The target was an acyltransferase from Hymenobacteraceae, with this sequence: MKIIEPATTEQFEQYYRLRYQALREPWGQPEGSERLDDDASAIHAMLMNDAGEAVGVCRLHLNTLQEGQLRLMGIRKDQQGKQLGNKLIRYLEERARALGAERMTLEARDYAVNFYRRNGYEVVEKTYLLFGSIQHYRMAKQL

The starting binder was an antibody Fv with these chains: VH: EVTLKESGPALVKPTQTLTLTCTFSGFSLDIAAYWVGWIRQPPGKALEWLANIYANDEKKYNPSLKNRLTISKDTSKNQVVLTMTNMDPVDTATYYCARGISHILDVWGQGTMVTVSS VL: DIQMTQSPSSLSASVGDRVTITCLASEDIDNKLAWYQQKPGKAPKLLIYAASTLLSGVPSRFSGSGSGTDYTLTISSLQPEDFATYYCQQSDKTPYTFGGGTKVEIK

Structure prediction before any mutation:
Amino acid sequence: MKIIEPATTEQFEQYYRLRYQALREPWGQPEGSERLDDDASAIHAMLMNDAGEAVGVCRLHLNTLQEGQLRLMGIRKDQQGKQLGNKLIRYLEERARALGAERMTLEARDYAVNFYRRNGYEVVEKTYLLFGSIQHYRMAKQL
Amino acid sequence: EVTLKESGPALVKPTQTLTLTCTFSGFSLDIAAYWVGWIRQPPGKALEWLANIYANDEKKYNPSLKNRLTISKDTSKNQVVLTMTNMDPVDTATYYCARGISHILDVWGQGTMVTVSS
Amino acid sequence: DIQMTQSPSSLSASVGDRVTITCLASEDIDNKLAWYQQKPGKAPKLLIYAASTLLSGVPSRFSGSGSGTDYTLTISSLQPEDFATYYCQQSDKTPYTFGGGTKVEIK
């Protein structure tokens, strides 16, 4: 498996389709809800299997010059539980270090908190409900 | 060290097209986190944002300048080019390019003064 | 477009004074507000971004506060090198817009 940053129309189609399928569709959200206004200035990472299929997605942006944020981590349903998200985290943390970030943060869905703990993140506070049902927690890690 | 430098004509006649080049170093527009913006400042007046260009070639323009602006990039040369058509004396200003990261404009060029007169 | 109303447009102050400058956005900008210092003939210099985050190397006498639509730049004890024009700027939505500026002059 290898990680790429999508660049072509076809690569972005795979990227956004997986983001939608993992993070929006199960909650009945409309197509297009997977796109963010600031996606143009984020680093997008896509984990590809040997068959050229996207199996994981995540994005990075900077909140401050020293703080990066991961958002919208999604793993293809049949590939969950295989620690593939660790690869995306490590990749984007290194990209954040290269930009000068000293720390990372994220908003974890309640069911993903333990996954991020295993990757060195700690809960800072309880934050918001997404779609009226998905409790989020802010988590942070020093780089 | 990140630097940006604007280049182009100091004097332009009314109705002519202005072309400005931003040459930068210390970062690359191959990296999706970065973008480059253009901002101008008429003498003694406030700053006005003109346009952004992103690593994925997305572009955003100030709608108050209608269809007068075009922005492009050459990532291999670390250059961004701004073209502004139908120049008028009210467009006399110092023109800056600046690096963007996320929502932050952190490094600015020194600016280039462009005078529009007959 | 988001209008940025900056006040006052100018002020006179003495070295050592506490100076406050306010910036009012026409709608919530989600703390995506920057403060710049500009001296004559020079490019703007970023002081504060994300409403309250001080850029590395900027003296601690500068601070930013506020949220939503109301934002403030404070200089706790004005120094001779602080006489300049200050601008706020929102980066929440394009077109990015700047306040009209506040000229800080020696009394």
């Amino acid at each position: 498996m290898k990680i790429i940053e999508p660049a072509t129309t076809e690569q972005f189609e795979q990227y956004y389709r997986l983001r939608y399928q993992a993070l929006r569709e199960p909650w009945g959200q409309p197509e297009g809800s997977e796109r963010l206004d600031d996606d143009a200035s984020a680093i997008h990472a896509m984990l590809m299997n040997d068959a050229g299929e996207a199996v994981g997605v995540c994005r990075l942006h900077l909140n401050t010059l020293q703080e990066g944020q991961l958002r919208l981590m999604g793993i293809r349903k049949d590939q969950q539980g295989k620690q593939l998200g660790n690869k995306l985290i490590r990749y984007l943390e290194e990209r954040a270090r290269a930009l000068g970030a000293e720390r990372m943060t994220l908003e974890a869905r309640d069911y993903a908190v333990n996954f991020y703990r295993r990757n060195g993140y700690e809960v800072v506070e309880k934050t918001y409900l997404l779609f009226g049902s998905i409790q989020h927690y802010r988590m942070a890690k020093q780089l | 060290e990140v630097t940006l430098k604007e280049s182009g004509p100091a004097l332009v006649k009314p109705t002519q097209t202005l072309t400005l080049t931003c040459t930068f170093s210390g970062f690359s527009l191959d990296i999706a986190a970065y973008w480059v913006g253009w901002i101008r400042q008429p003498p003694g007046k406030a700053l006005e944002w003109l346009a952004n260009i992103y690593a994925n070639d997305e572009k955003k323009y100030n709608p108050s300048l209608k269809n007068r602006l075009t922005i492009s990039k050459d990532t291999s040369k670390n250059q961004v080019v701004l073209t502004m058509t139908n120049m008028d004396p009210v467009d006399t200003a110092t023109y800056y390019c600046a690096r963007g990261i996320s929502h932050i404009l952190d490094v600015w060029g020194q600016g280039t003064m462009v005078t529009v007169s007959s | 477009d988001i209008q940025m109303t900056q006040s006052p447009s100018s002020l006179s102050a003495s070295v050592g004074d506490r100076v406050t400058i306010t910036c009012l956005a026409s709608e919530d900008i989600d703390n995506k507000l920057a403060w710049y210092q500009q001296k004559p003939g020079k490019a703007p210099k970023l002081l504060i971004y994300a409403a309250s985050t001080l850029l590395s190397g900027v003296p601690s006498r500068f601070s930013g506060s506020g949220s939503g639509t109301d934002y403030t730049l404070t200089i706790s004890s004005l120094q001779p090198e602080d006489f300049a024009t200050y601008y706020c700027q929102q980066s929440d939505k394009t077109p990015y817009t700047f306040g009209g500026g506040t000229k800080v002059e020696i009394k």

The site combined a hydrophobic patch, formed by target strand residues I43 and L62 and helix residue L99, with two neighboring stretches, D38 to S41 and T64 to L65. The VH loops contacted all three regions, while VL met the last. Binder residues are marked VH or VL, and numbering is sequential along each chain. All structures and binding effects described here were predicted by computation, and none was measured.

The first candidate carried VH A33→R in CDR-H1, where alanine lay against target I43 and L99. Predicted binding was far weaker than for the starting design, and the substitution was dropped. No reliable pose emerged, probably because a long, charged side chain fitted poorly against this hydrophobic patch.

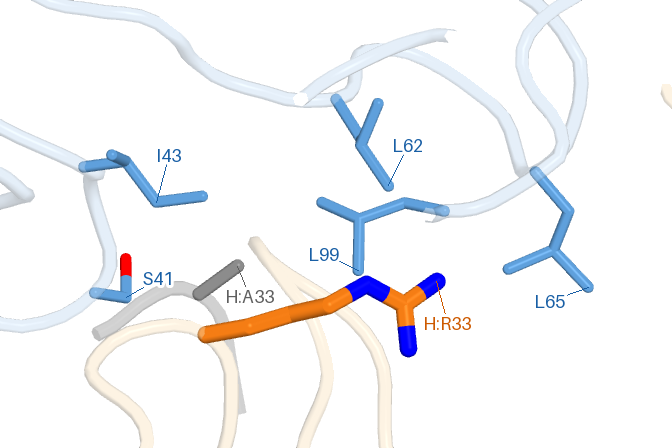
VH A33→R near target I43, L62 and L99, with the old side chain in gray, the new one in orange and target residues in blue. Here and below, any dashes link polar atoms that lie close in one sampled model; the text follows the consensus of the predictions, so the two can differ.

VH R99→L replaced a CDR-H3 arginine that had no consistent contact with the target. The calculation favored this candidate, which became the best design so far. The leucine only grazed target L65, but other contacts changed: VH I31 reached target L99, VH I101 met target T64, and VH A33 moved from target I43 and L99 to L62. VH S102 lost its hydrogen bond to the target L62 backbone. The benefit may therefore have come indirectly, from how the loops settled.

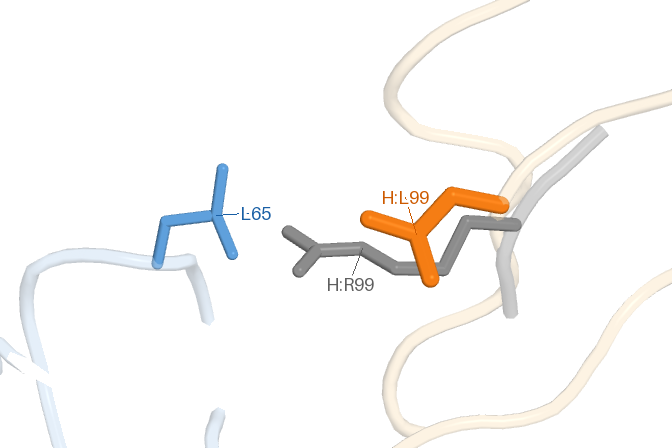
VH R99→L beside target L65, with the old binder laid onto the new pose.

The next candidate combined VH Y34→W and VH Y54→G. The first tyrosine now rested on target L62, and the second, in CDR-H2, on target A40 and S41. The pair was far inferior by the score and was discarded. The binder could not be placed with confidence, which might reflect added bulk at one position, a lost ring at the other, or both.

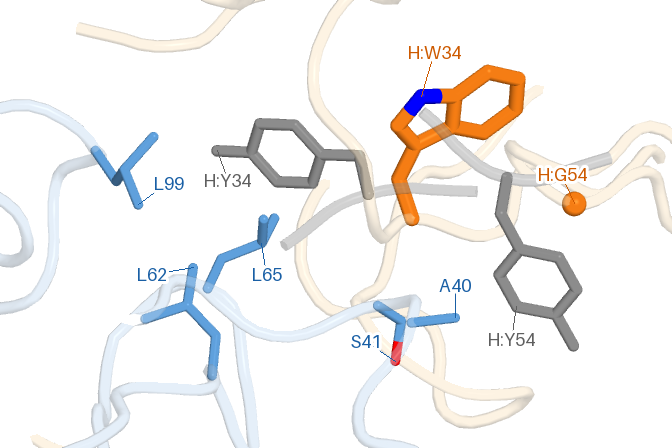
VH Y34→W and VH Y54→G with target A40, S41, L62, L65 and L99.

VH I31→Q and VH I104→T made two isoleucines polar, one that packed against target L99 and one that brushed target N63. This candidate was predicted to bind much more weakly than the best design so far. It gave no dependable pose. Loss of hydrophobic surface was a plausible cause, although the two effects could not be separated.

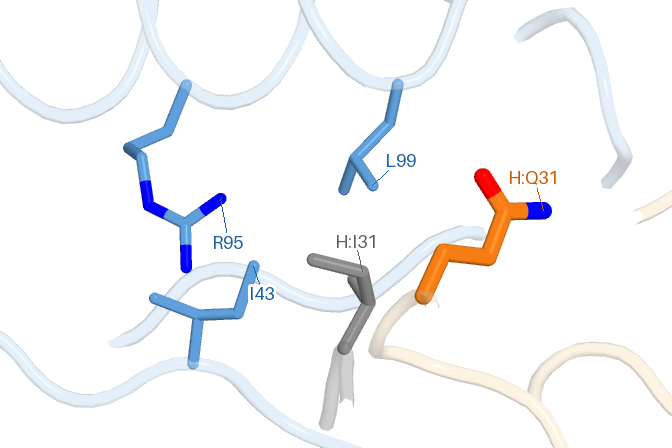
VH I31→Q near target I43, R95 and L99.

VH Y34→W was then tried alone, enlarging the ring that lay on target L62. It was strongly disfavored by the calculation, again without a reliable pose. Tryptophan was thus damaging even with VH Y54 intact, perhaps because its fused rings did not fit the space occupied by tyrosine.

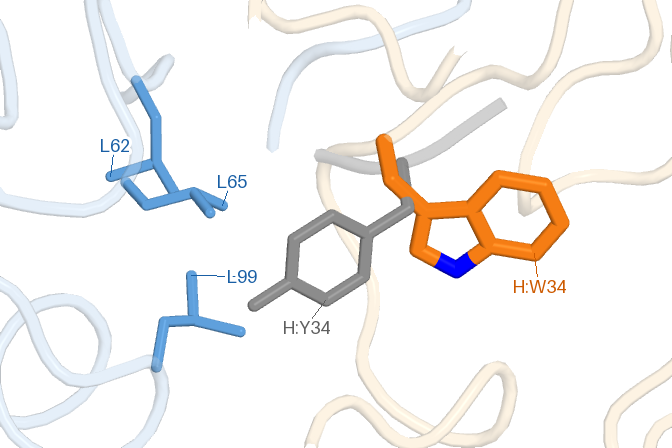
VH Y34→W beside target L62, L65 and L99.

Another candidate paired VH D106→L with VL Y49→H. The CDR-H3 aspartate had only skimmed target L65, while the framework tyrosine packed against target T64. Predicted binding was stronger, and both substitutions joined VH R99→L in the best design so far. VH L106 packed against target L65, a contact that VH I101 gave up, and VL H49 lightly touched target N63 and T64. Leucine is a more natural partner for another leucine than a carboxylate is, but this comparison could not assign the gain to either substitution.

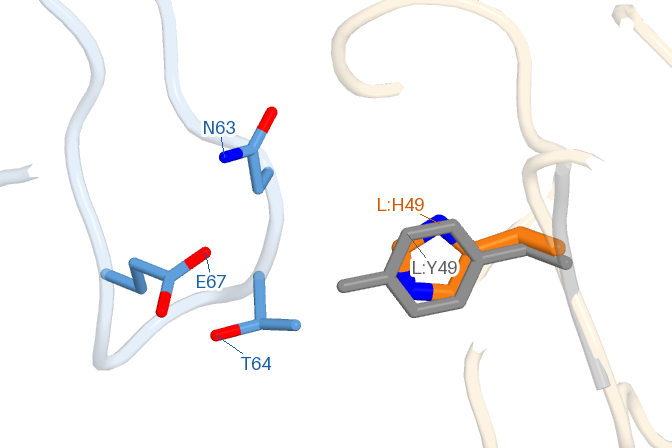
VL Y49→H near target N63, T64 and E67.

VH W35→Q replaced a CDR-H1 tryptophan that made only glancing contact with target S41. The candidate was predicted to bind far worse, and its placement was uncertain. So slight a contact did not explain the loss; the tryptophan may instead have supported the surrounding loops.

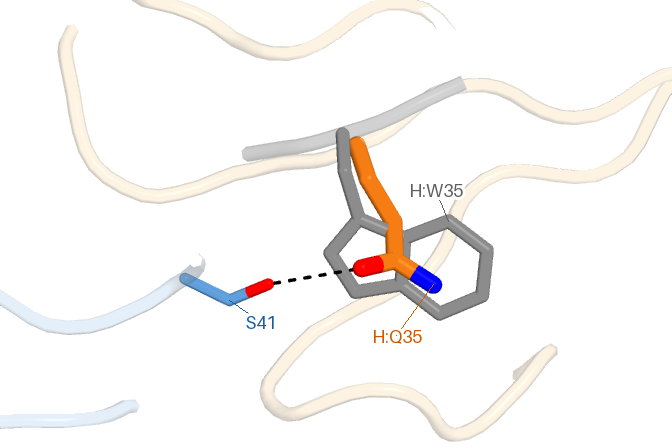
VH W35→Q beside target S41.

VH A33→Y put an aromatic ring where alanine touched target L62. By the score, it was far inferior to the best design so far. The tyrosine reached target I43 and L99 in a shifted pose. VH S102 regained its hydrogen bond and packing with target L62, and VH I104 met target L65, but VH I31, A32 and I101 lost their contacts with target L99, I43 and T64, respectively. As with arginine, a large side chain seemed hard to accommodate here.

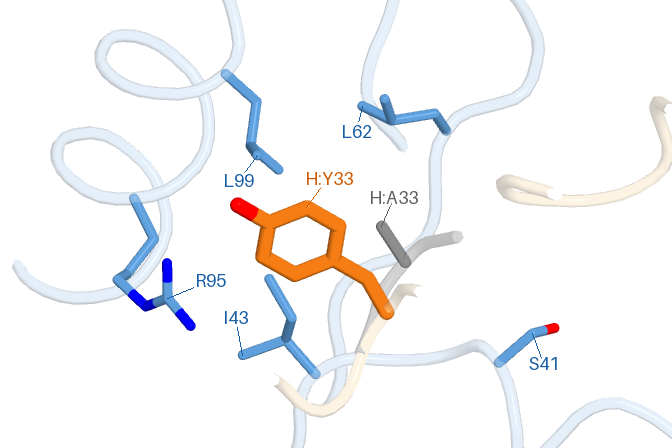
VH A33→Y among target S41, I43, L62, R95 and L99.

VH Y54→R exchanged the ring covering target A40 and S41 for a flexible, charged side chain. Predicted binding became much weaker, and no convincing pose was found. These small helix residues probably offered a shallow surface better matched by a flat ring.

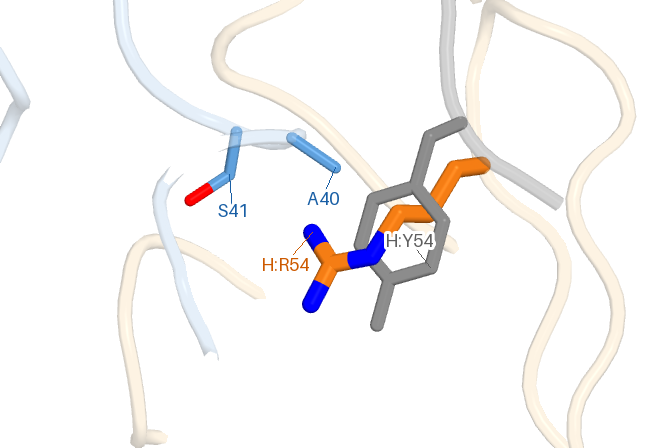
VH Y54→R beside target A40 and S41.

VH L106→D restored aspartate where leucine packed against target L65. It came with VL S91→G, at a CDR-L3 position lacking steady target contact. The calculation disfavored the pair, so neither was kept. The aspartate scarcely reached target L65, and VH I101 resumed that contact. This was consistent with a benefit from VH L106, although the glycine could also have contributed to the loss.

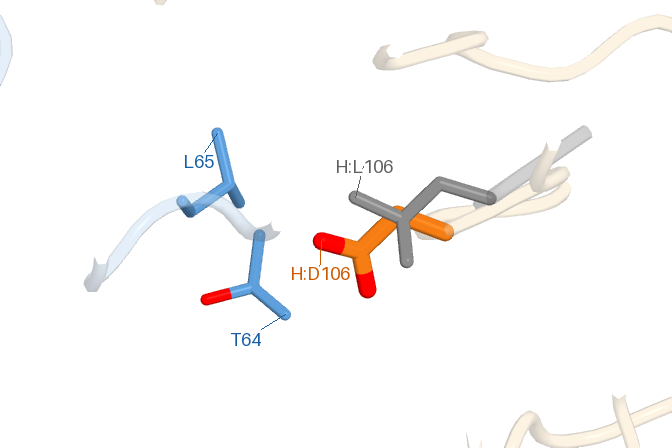
VH L106→D near target T64 and L65.

VH E58→D shortened an acidic CDR-H2 side chain that rested against target A40. Predicted binding was essentially unchanged, and glutamate was retained. Aspartate made the same contact, suggesting that the exact length mattered little.

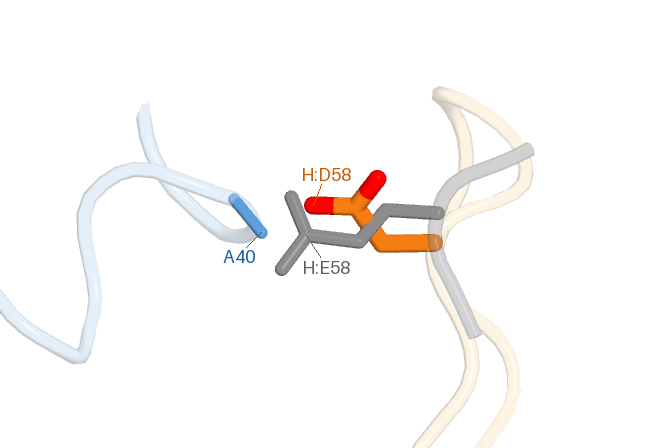
VH E58→D beside target A40.

VL Y96→F removed the hydroxyl from a CDR-L3 tyrosine with no persistent target contact. The candidate was about level with the best design so far and was not adopted. Phenylalanine made no steady contact either, so the hydroxyl appeared dispensable.

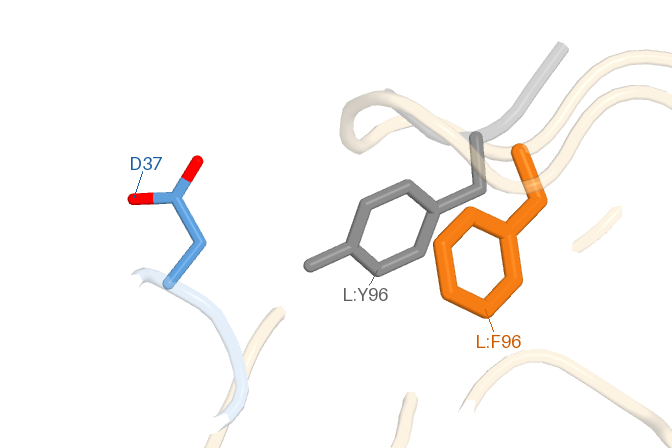
VL Y96→F near target D37.

VH A33→G removed the methyl group from the residue lying against target L62. This candidate was predicted to bind more tightly and became the best design so far. Glycine only brushed target S41 and I43, but the pose shifted. The VH A32 backbone formed a hydrogen bond to target R95, VH I101 packed against target L99, and VH S102 recovered its hydrogen bond to the target L62 backbone. In exchange, VH I31, I101 and L106 lost their packing with target L99, T64 and L65, respectively. Given the arginine and tyrosine results, glycine's small size, or perhaps its backbone freedom, likely let neighboring residues seat better.

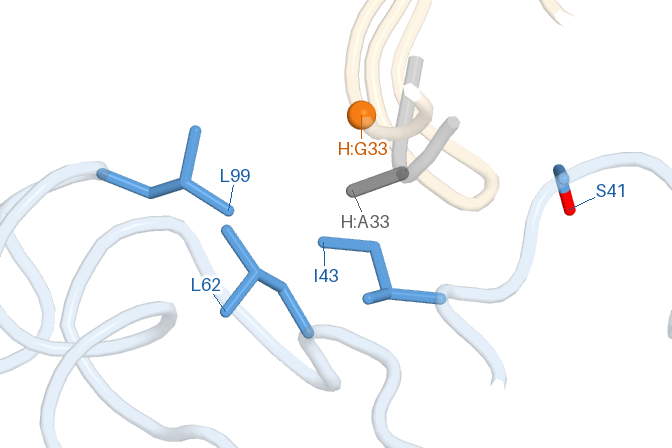
VH A33→G among target S41, I43, L62 and L99.

VL H49→Y restored the original framework residue. In the new pose, the histidine packed against target T64 and L65 and formed a hydrogen bond to the L65 backbone. The reversal was heavily disfavored by the calculation, so histidine stayed. Tyrosine made the same contacts, which left the difference unexplained, but this single substitution did isolate a preference for histidine in this design.

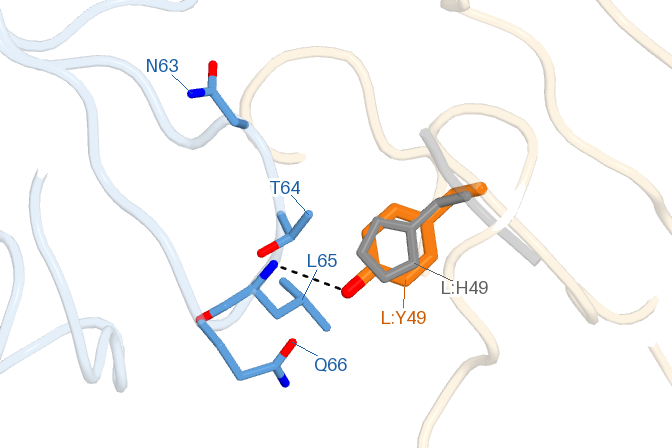
VL H49→Y beside target N63, T64, L65 and Q66.

VH A32→K was combined with VH Y54→L. The alanine touched target I43 and bonded through its backbone to target R95, while the tyrosine covered target A40 and S41. Predicted binding was far weaker, with no trustworthy pose. Lysine may have been crowded or repelled near target R95, and leucine may have replaced the ring poorly, but neither was tested alone.

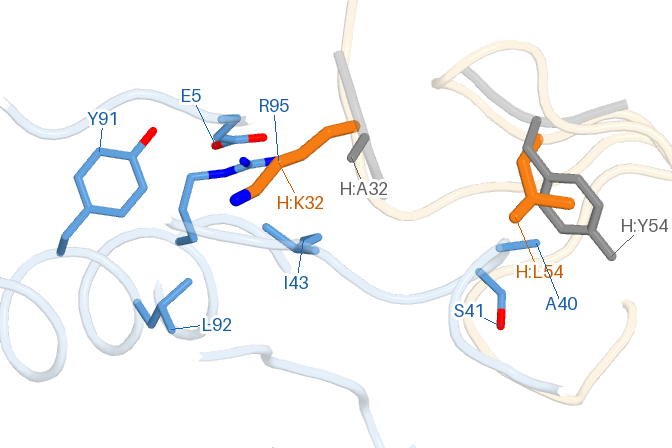
VH A32→K and VH Y54→L near target A40, S41, I43 and R95, with the variant laid onto the earlier design's pose.

VH N56→I placed a hydrophobic side chain where a CDR-H2 asparagine met target F12. The calculation showed no clear preference, and asparagine remained. Isoleucine also lay against target F12, so greater hydrophobicity apparently added little to this contact.

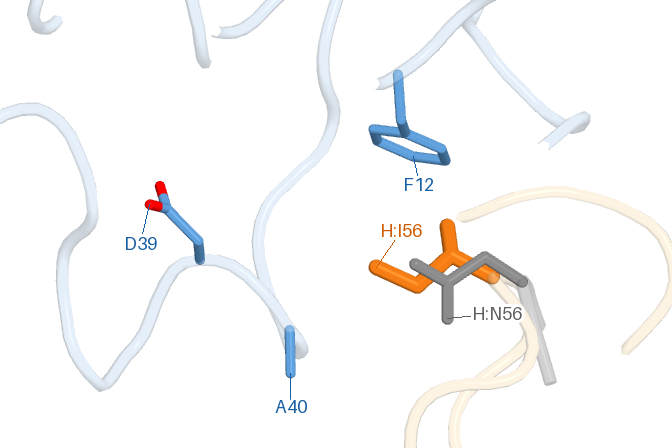
VH N56→I near target F12, D39 and A40.

VH Y34→F removed the hydroxyl from the ring that now rested on target L99. The candidate was predicted to bind much worse and was set aside. Phenylalanine contacted target L62 and L99 in a shifted pose, with VH K60 gaining a salt bridge to target D37 and VH I101 and L106 returning to target T64 and L65. However, the hydrogen bonds from VH A32 and S102 were lost, as was the packing of VH I101 against target L99. Together with the tryptophan result, this suggested that both the size of tyrosine and its hydroxyl helped to position the binder.

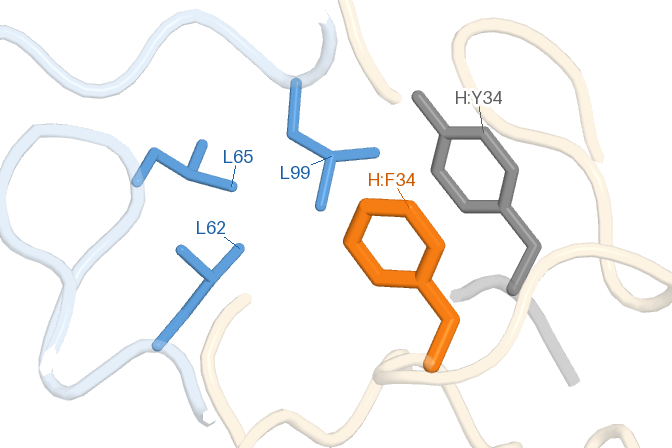
VH Y34→F beside target L62, L65 and L99.

The best design overall carried VH A33→G, VH R99→L, VH D106→L and VL Y49→H. It was predicted to bind far better than the starting design, with a confidently modelled interface.

Its sequences were: VH: EVTLKESGPALVKPTQTLTLTCTFSGFSLDIAGYWVGWIRQPPGKALEWLANIYANDEKKYNPSLKNRLTISKDTSKNQVVLTMTNMDPVDTATYYCALGISHILLVWGQGTMVTVSS VL: DIQMTQSPSSLSASVGDRVTITCLASEDIDNKLAWYQQKPGKAPKLLIHAASTLLSGVPSRFSGSGSGTDYTLTISSLQPEDFATYYCQQSDKTPYTFGGGTKVEIK

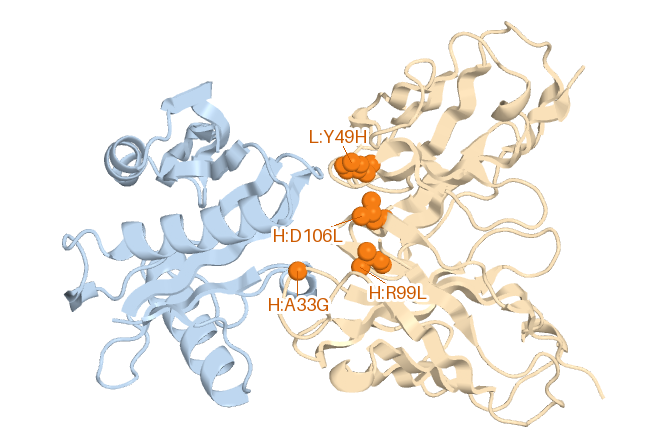
The final complex, with the target in pale blue, the binder in pale orange and the side chains that differ from the start as orange spheres.

Against this target, the predictions favored covering the hydrophobic patch with VH A32 on target I43, VH Y34 on target L99, and VH I101 on target L62 and L99. Beside it, the ring of VH Y54 covered target A40 and S41, VH I104 and VL H49 packed against target T64 and L65, and VL T53 also met target T64. Hydrogen bonds joined VH K60, VH S102 and VL H49 to the target backbone at D37, L62 and L65, respectively, VH H103 to target D38, and the VH A32 backbone to target R95.

The clearest predicted preferences were glycine at VH 33, tyrosine at VH 34 and 54, tryptophan at VH 35, leucine at VH 99 and histidine at VL 49. Leucine at VH 106 was supported only by paired substitutions, while VH 56, VH 58 and VL 96 tolerated the changes tried. The calculations argued against bulk at VH 33, against even closely related aromatics at VH 34, and against replacing the rings at VH 35 and 54 with flexible polar or charged side chains.